Mutational analysis of a minibinder against a bacterial HEAT repeat protein

A protein surface that mixes aliphatic and aromatic side chains with charged ones poses a chemical problem: a binder must shield the nonpolar parts from water without stranding the polar groups among them. The target here, a bacterial HEAT repeat domain-containing protein, presented such a surface on its helices and adjoining loops. All structures and binding effects below were computed, and experiments might show otherwise.

Target sequence: MAARLDWQRLCAVLEDLARRDWLHVDAMVAAYRAVVATVHPALLEERLERSSDPRLRRLALEALKRAVRPKEGWSTELRAKLTAYRSDPSPLVAGAAAYVFLPEG

Starting binder sequence: SLDEEVFRVLARILLGFSAVFARRLVKRFGTGPEGREAILEEIRRLIRPIGLNIVRTLKADEDDLSEEEKEEKYERILDRAIEIVVAEMRRRLQ

Folding the sequences together gives this model.
Amino acid sequence: MAARLDWQRLCAVLEDLARRDWLHVDAMVAAYRAVVATVHPALLEERLERSSDPRLRRLALEALKRAVRPKEGWSTELRAKLTAYRSDPSPLVAGAAAYVFLPEG
Amino acid sequence: SLDEEVFRVLARILLGFSAVFARRLVKRFGTGPEGREAILEEIRRLIRPIGLNIVRTLKADEDDLSEEEKEEKYERILDRAIEIVVAEMRRRLQ
Repeated sequence: MAARLDWQRLCAVLEDLARRDWLHVDAMVAAYRAVVATVHPALLEERLERSSDPRLRRLALEALKRAVRPKEGWSTELRAKLTAYRSDPSPLVAGAAAYVFLPEG
Repeated sequence: SLDEEVFRVLARILLGFSAVFARRLVKRFGTGPEGREAILEEIRRLIRPIGLNIVRTLKADEDDLSEEEKEEKYERILDRAIEIVVAEMRRRLQ
């Protein structure tokens, strides 16, 4: 088996960074974008979507956006998840979700 | 190799942090030549402890190295990543 970074360790890095409440969410999003190429977006979204930390849920929203394949678009399931993020109790998450553009359909 | 994957992920994460920090540091130090060097020095200072934690987390189940050997290895990976990041940030700030 090829030597590869474990995706759980990449998630652990993001979770550890989120415990540092002095880090701005933009830095957290930048850290996520650095690792997204090596992690399946749907698995990362699933792990983070129910976090008690709104910054991690904000990263889950980024992963949701990356799970949308250009050719396949927004499935019914992905749209339902976006609707849930738009109703998140945190303005950090709900505000970001409100800016996600949905093509009509 | 695993060490190269760790280095690449680390450098990407630290570059992302550095770009965010630079946007904030420009307000403090300005964009002149002395300001740019001050920004780069502050970025180096800010990302080092963050990067050390990241490399430790990525390598937590490392092989049979002693704790001292692990830390020396982590420091080498970190030093390499920081120099790449600082060089790229210097280029962006010009």

The 94-residue binder met the target mainly through its first two helices. Each candidate was built on the running best, initially the starting design, and compared with it. Mutations always refer to the binder, and target residues are identified as such.

The first candidate carried I13D, in helix 1, where the isoleucine had rested against target A31 and V35. The mutation left the predicted hold on the target far looser. No reliable bound structure emerged, probably because a carboxylate pays heavily to shed its water against nonpolar side chains.

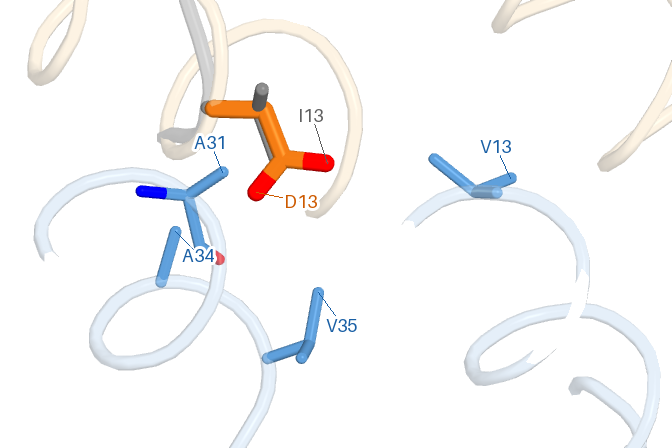
I13D laid onto the earlier design's pose near target V13, A31, A34 and V35, with the old side chain gray, the new one orange and target residues blue. The close-ups each come from a single predicted structure, whose polar contacts are dashed; a bond that most other predictions lack is treated as absent in the text.

V6F enlarged a helix 1 valine that had only grazed target L5. For predicted binding, it was harmful. The complex could not be modelled with confidence; this edge of the interface may have lacked room for a ring.

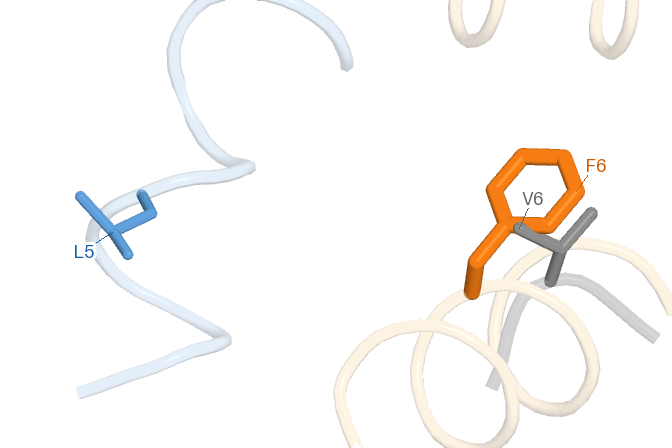
V6F beside target L5.

R24Y replaced a helix 1 arginine that had formed a hydrogen bond with target H24. The model suggested lower affinity than before. It offered no dependable arrangement of the chains, so the cost could not be pinned on either the missing arginine or the added ring.

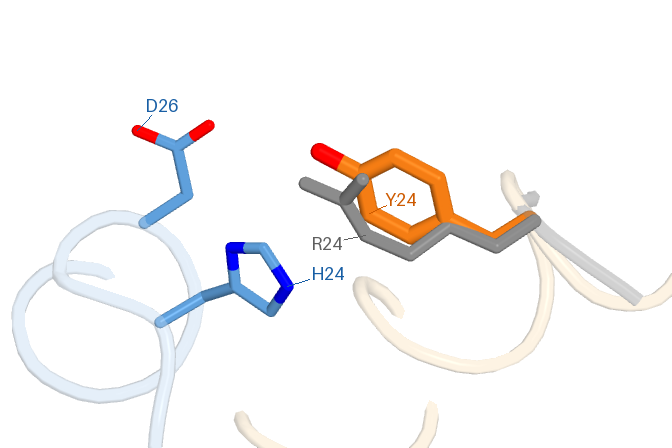
R24Y with target H24 and D26.

L58I altered a helix 2 leucine that had nestled against target L5, R9 and V13. The candidate was classified as affinity-reducing in the prediction, and its placement was uncertain. Since the two residues are isomers, shape was the likely issue: isoleucine branches closer to the backbone and suits a helix less well.

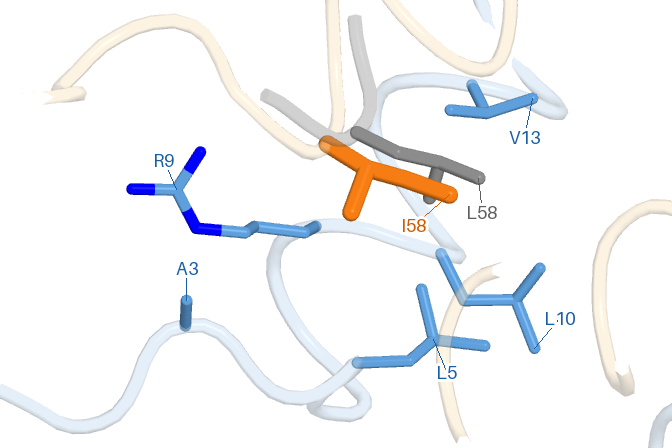
L58I among target L5, R9, L10 and V13.

I13V shortened the isoleucine facing target A31 and V35 by one carbon. The variant's computed binding underperformed the running best, and no trustworthy complex was obtained. Taken with the larger penalty for aspartate, this suggested that the position needed both nonpolar character and sufficient reach.

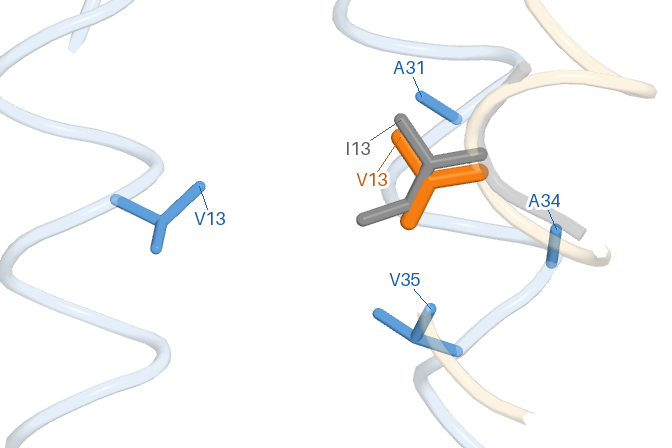
I13V facing target V13, A31, A34 and V35.

G16L added a side chain in helix 1, where glycine had made marginal contact with target A30. Once it was in the sequence, expected affinity was lower, and the binding mode was unresolved. Leucine normally favors a helix more than glycine does, so crowding against the target was a plausible cause.

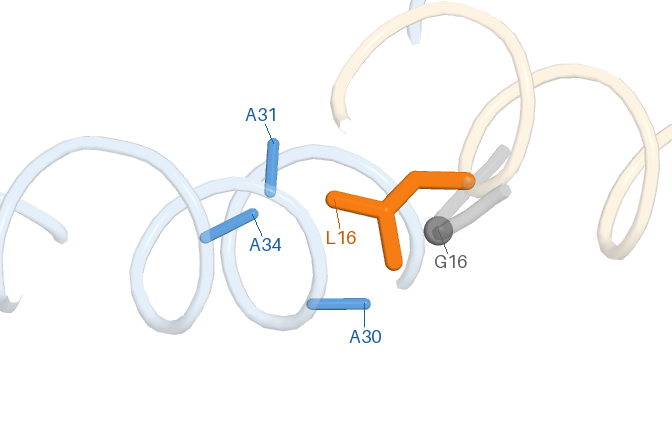
G16L opposite target A30, A31 and A34.

L58E put a charge in place of the leucine adjoining target L5, R9 and V13. It left the modelled grip much looser, with no credible docked structure. Any attraction to target R9 was presumably outweighed by the cost of placing a carboxylate among nonpolar groups.

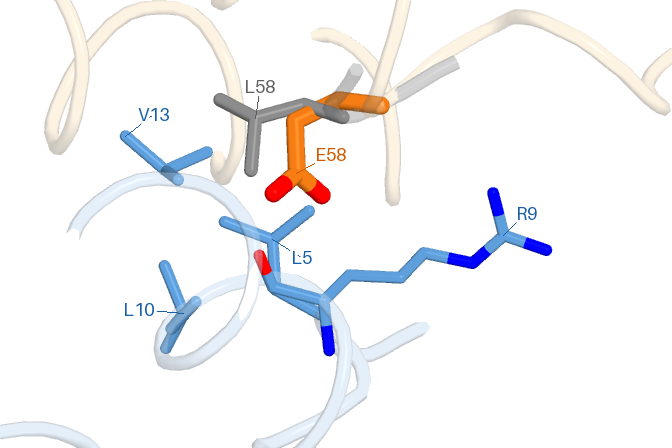
L58E laid onto the earlier design's pose, with target L5, R9, L10 and V13.

N53E and K59D were introduced together in helix 2, where N53 had lain against target R20 and K59 had brushed target R9. For computed binding, the pair was detrimental, and the chains were not confidently placed. Putting acids near arginines was evidently not sufficient, although neither mutation could be blamed individually.

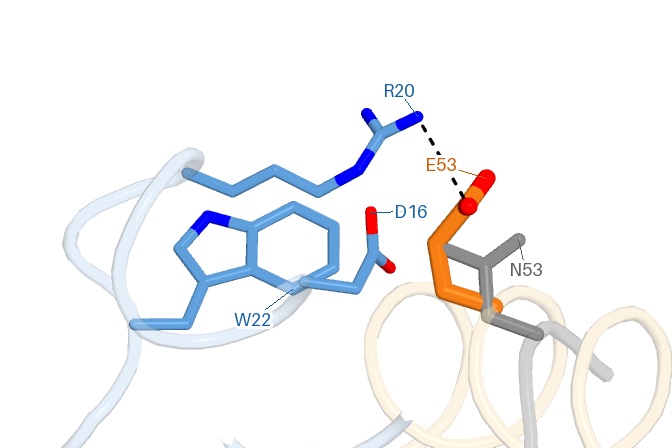
N53E near target D16, R20 and W22.

L58F substituted an aromatic ring for the leucine touching target L5, R9 and V13. The model indicated far lower affinity and gave no convincing complex. Phenylalanine is amply hydrophobic, so its broad, rigid ring probably fitted poorly into a space suited to leucine.

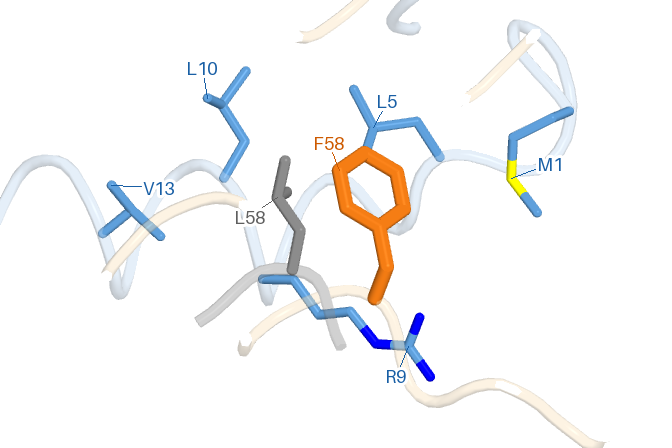
L58F among target L5, R9, L10 and V13.

The next candidate combined I54Q and D61E. In helix 2, I54 had contacted target V13, while D61, in the following loop, had formed a salt bridge with target R9. The prediction classed the pair as strongly affinity-reducing and left its position in doubt. A polar amide against valine, a lengthened salt-bridge partner, or both could have been responsible.

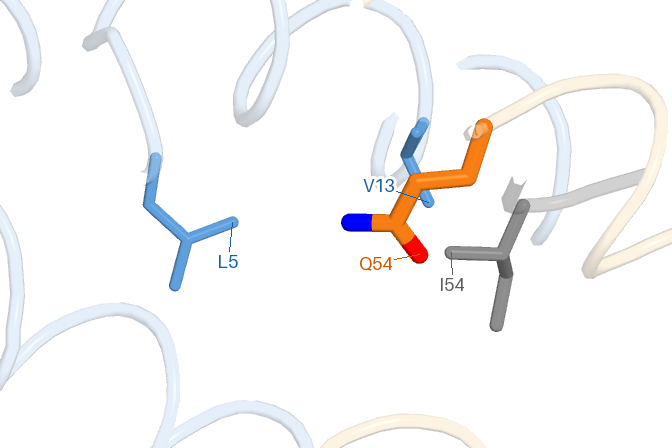
I54Q with target L5 and V13.

E5Y and R12N were paired in helix 1. E5 had touched target R4 and L5, hydrogen bonding to the L5 backbone, and R12 had leaned on target A34. The variant's predicted binding paralleled the running best, which was retained. Y5 now met target T38, and N12 still reached A34. Binder I13 exchanged target A31 for M28, and binder R24 lost its hydrogen bond to target H24. Either these gains and losses balanced, or the contacts involved contributed little.

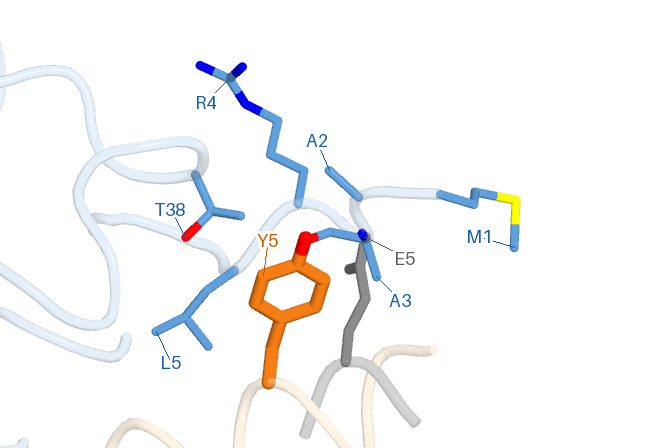
E5Y near target R4, L5 and T38.

T57L replaced a helix 2 threonine that had sat against target A12 and V13. With this mutation in place, expected affinity was higher, and the candidate became the running best. L57 contacted target V13 and D16, while binder I54 gained target L17 and binder N53 lost target R20. Leucine probably covered the target helix more fully, and its greater helical propensity may also have helped.

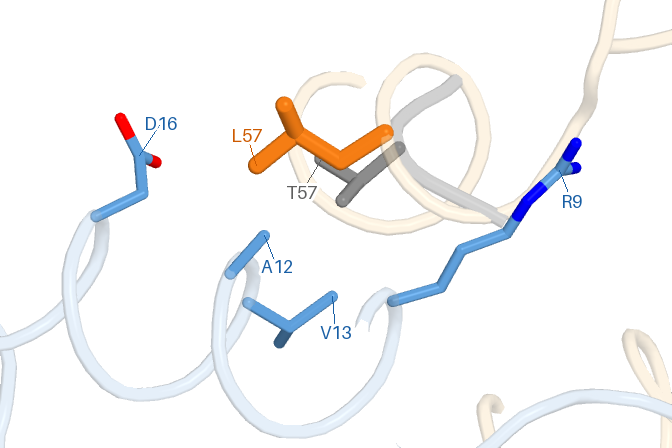
T57L against target R9, A12, V13 and D16.

I50E, made on this new background, changed a helix 2 isoleucine that had rested on target W22. It left the predicted hold looser and was dropped. E50 still touched W22 and formed a salt bridge with target R20, but binder I54 lost target L17. The ion pair apparently did not repay that loss and the cost of partly desolvating a charge beside tryptophan.

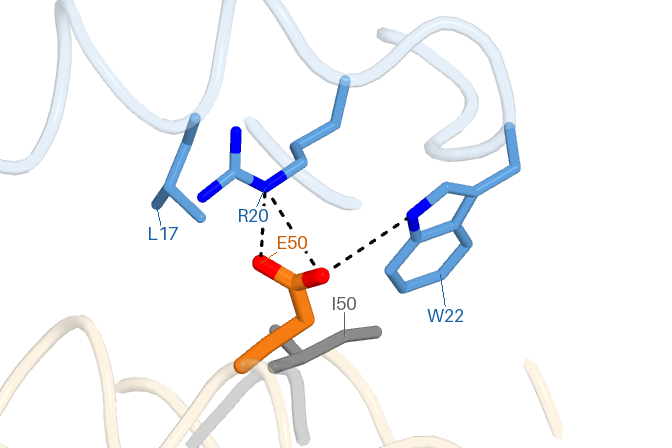
I50E with target L17, R20 and W22.

L58Y replaced the leucine that contacted target L5, R9 and V13 and, in this background, hydrogen bonded to R9 through its backbone. For modelled binding, the mutation was very harmful, and no reliable structure resulted. As with phenylalanine, an aromatic ring seemed too bulky here.

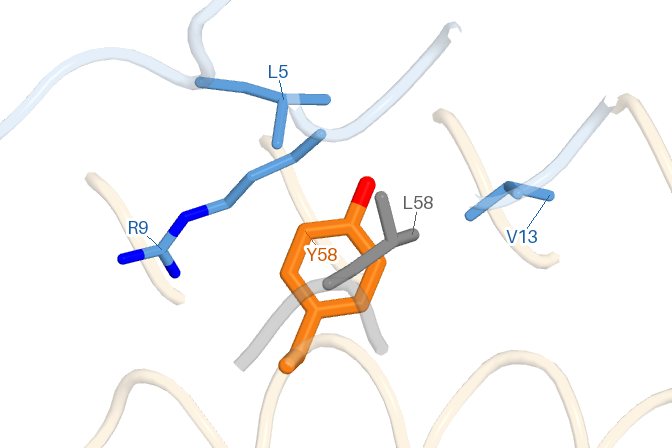
L58Y laid onto the earlier design's pose, with target L5, R9 and V13.

F17N exchanged a helix 1 phenylalanine, then touching target L17 and L23, for a small amide. The model suggested far higher affinity, and the candidate became the running best. N17 lay against target M28, binder I13 gained target L17, and binder V20 lost target A27. These contacts did not fully explain so large an effect, but removing the ring may have let helix 1 settle into a better fit.

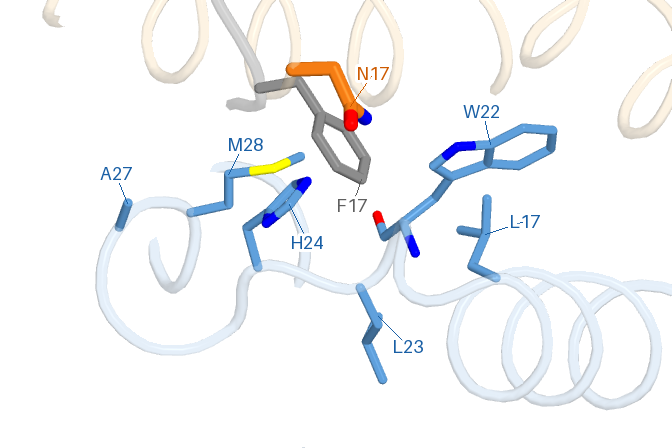
F17N amid target L17, W22, L23, H24, A27 and M28.

L2A and I50T were then combined. L2, at the start of helix 1, had touched target A3 and L5, and I50 had contacted target W22. The pair was classified as affinity-enhancing in the prediction and was carried forward. A2 only skimmed target L5, whereas T50 hydrogen bonded to target R20 and lay against both R20 and W22. Binder I13 and L14 also reached W22, binder N17 hydrogen bonded to its backbone, and binder L58 lost target L5. Unlike glutamate, threonine may have engaged the arginine without bringing a charge beside the tryptophan, but neither mutation was tested alone.

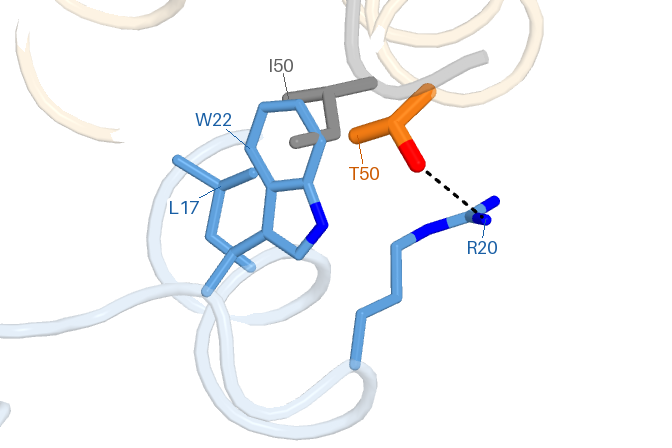
I50T with target L17, R20 and W22.

R23L replaced a helix 1 arginine that had scarcely reached target A27. The variant's computed binding was on a par with the running best, and the mutation was not kept. L23 made no persistent contact with the target, consistent with a position outside the working interface.

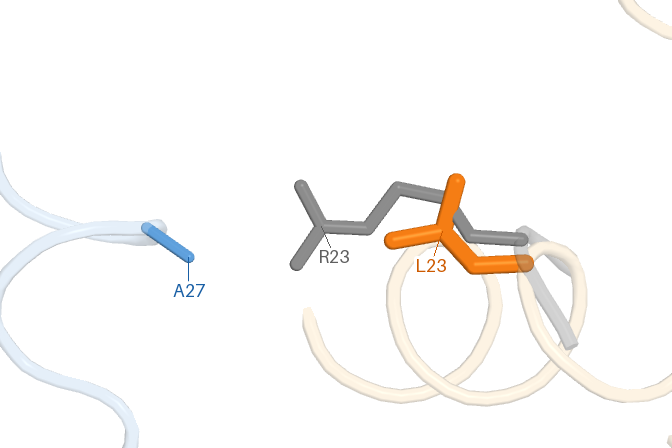
R23L near target A27.

The best design overall carried L2A, F17N, I50T and T57L. Its interface was modelled with confidence, and its predicted binding was far better than that of the starting design.

Final binder sequence: SADEEVFRVLARILLGNSAVFARRLVKRFGTGPEGREAILEEIRRLIRPTGLNIVRLLKADEDDLSEEEKEEKYERILDRAIEIVVAEMRRRLQ

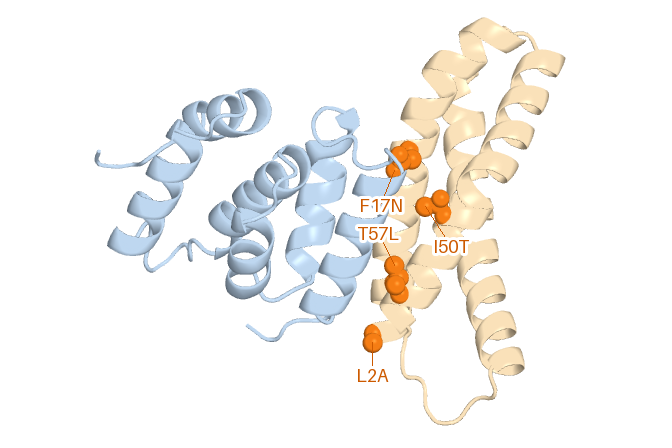
The final complex, with the target pale blue, the binder pale orange and side chains that differ from the start shown as orange spheres.

The predictions favored an aliphatic core of closely matched shape: binder I13 against target L17 and W22, L57 against target A12 and V13, and L58 against target R9 and V13. Binder I54 joined this core at target V13 and L17, and binder L14, F21 and I47 gathered around target W22, although these four were not tested individually. Beside that tryptophan, the predictions favored small, neutral polar residues. Asparagine at binder position 17 hydrogen bonded to the target W22 backbone and to H24, and threonine at position 50, supported only in combination with L2A, hydrogen bonded to target R20. At the margins, binder N53 hydrogen bonded to target D16, and binder D61 kept its salt bridge with target R9.

The changes to avoid, according to the predictions, were acids at binder positions 13, 50 and 58, valine at 13, isoleucine or aromatic rings at 58, and the bulky substitutions tried at 6, 16 and 24, along with the pairs N53E/K59D and I54Q/D61E. Overall, the modelled target rewarded a well-fitted side chain more consistently than added bulk or opposite charge.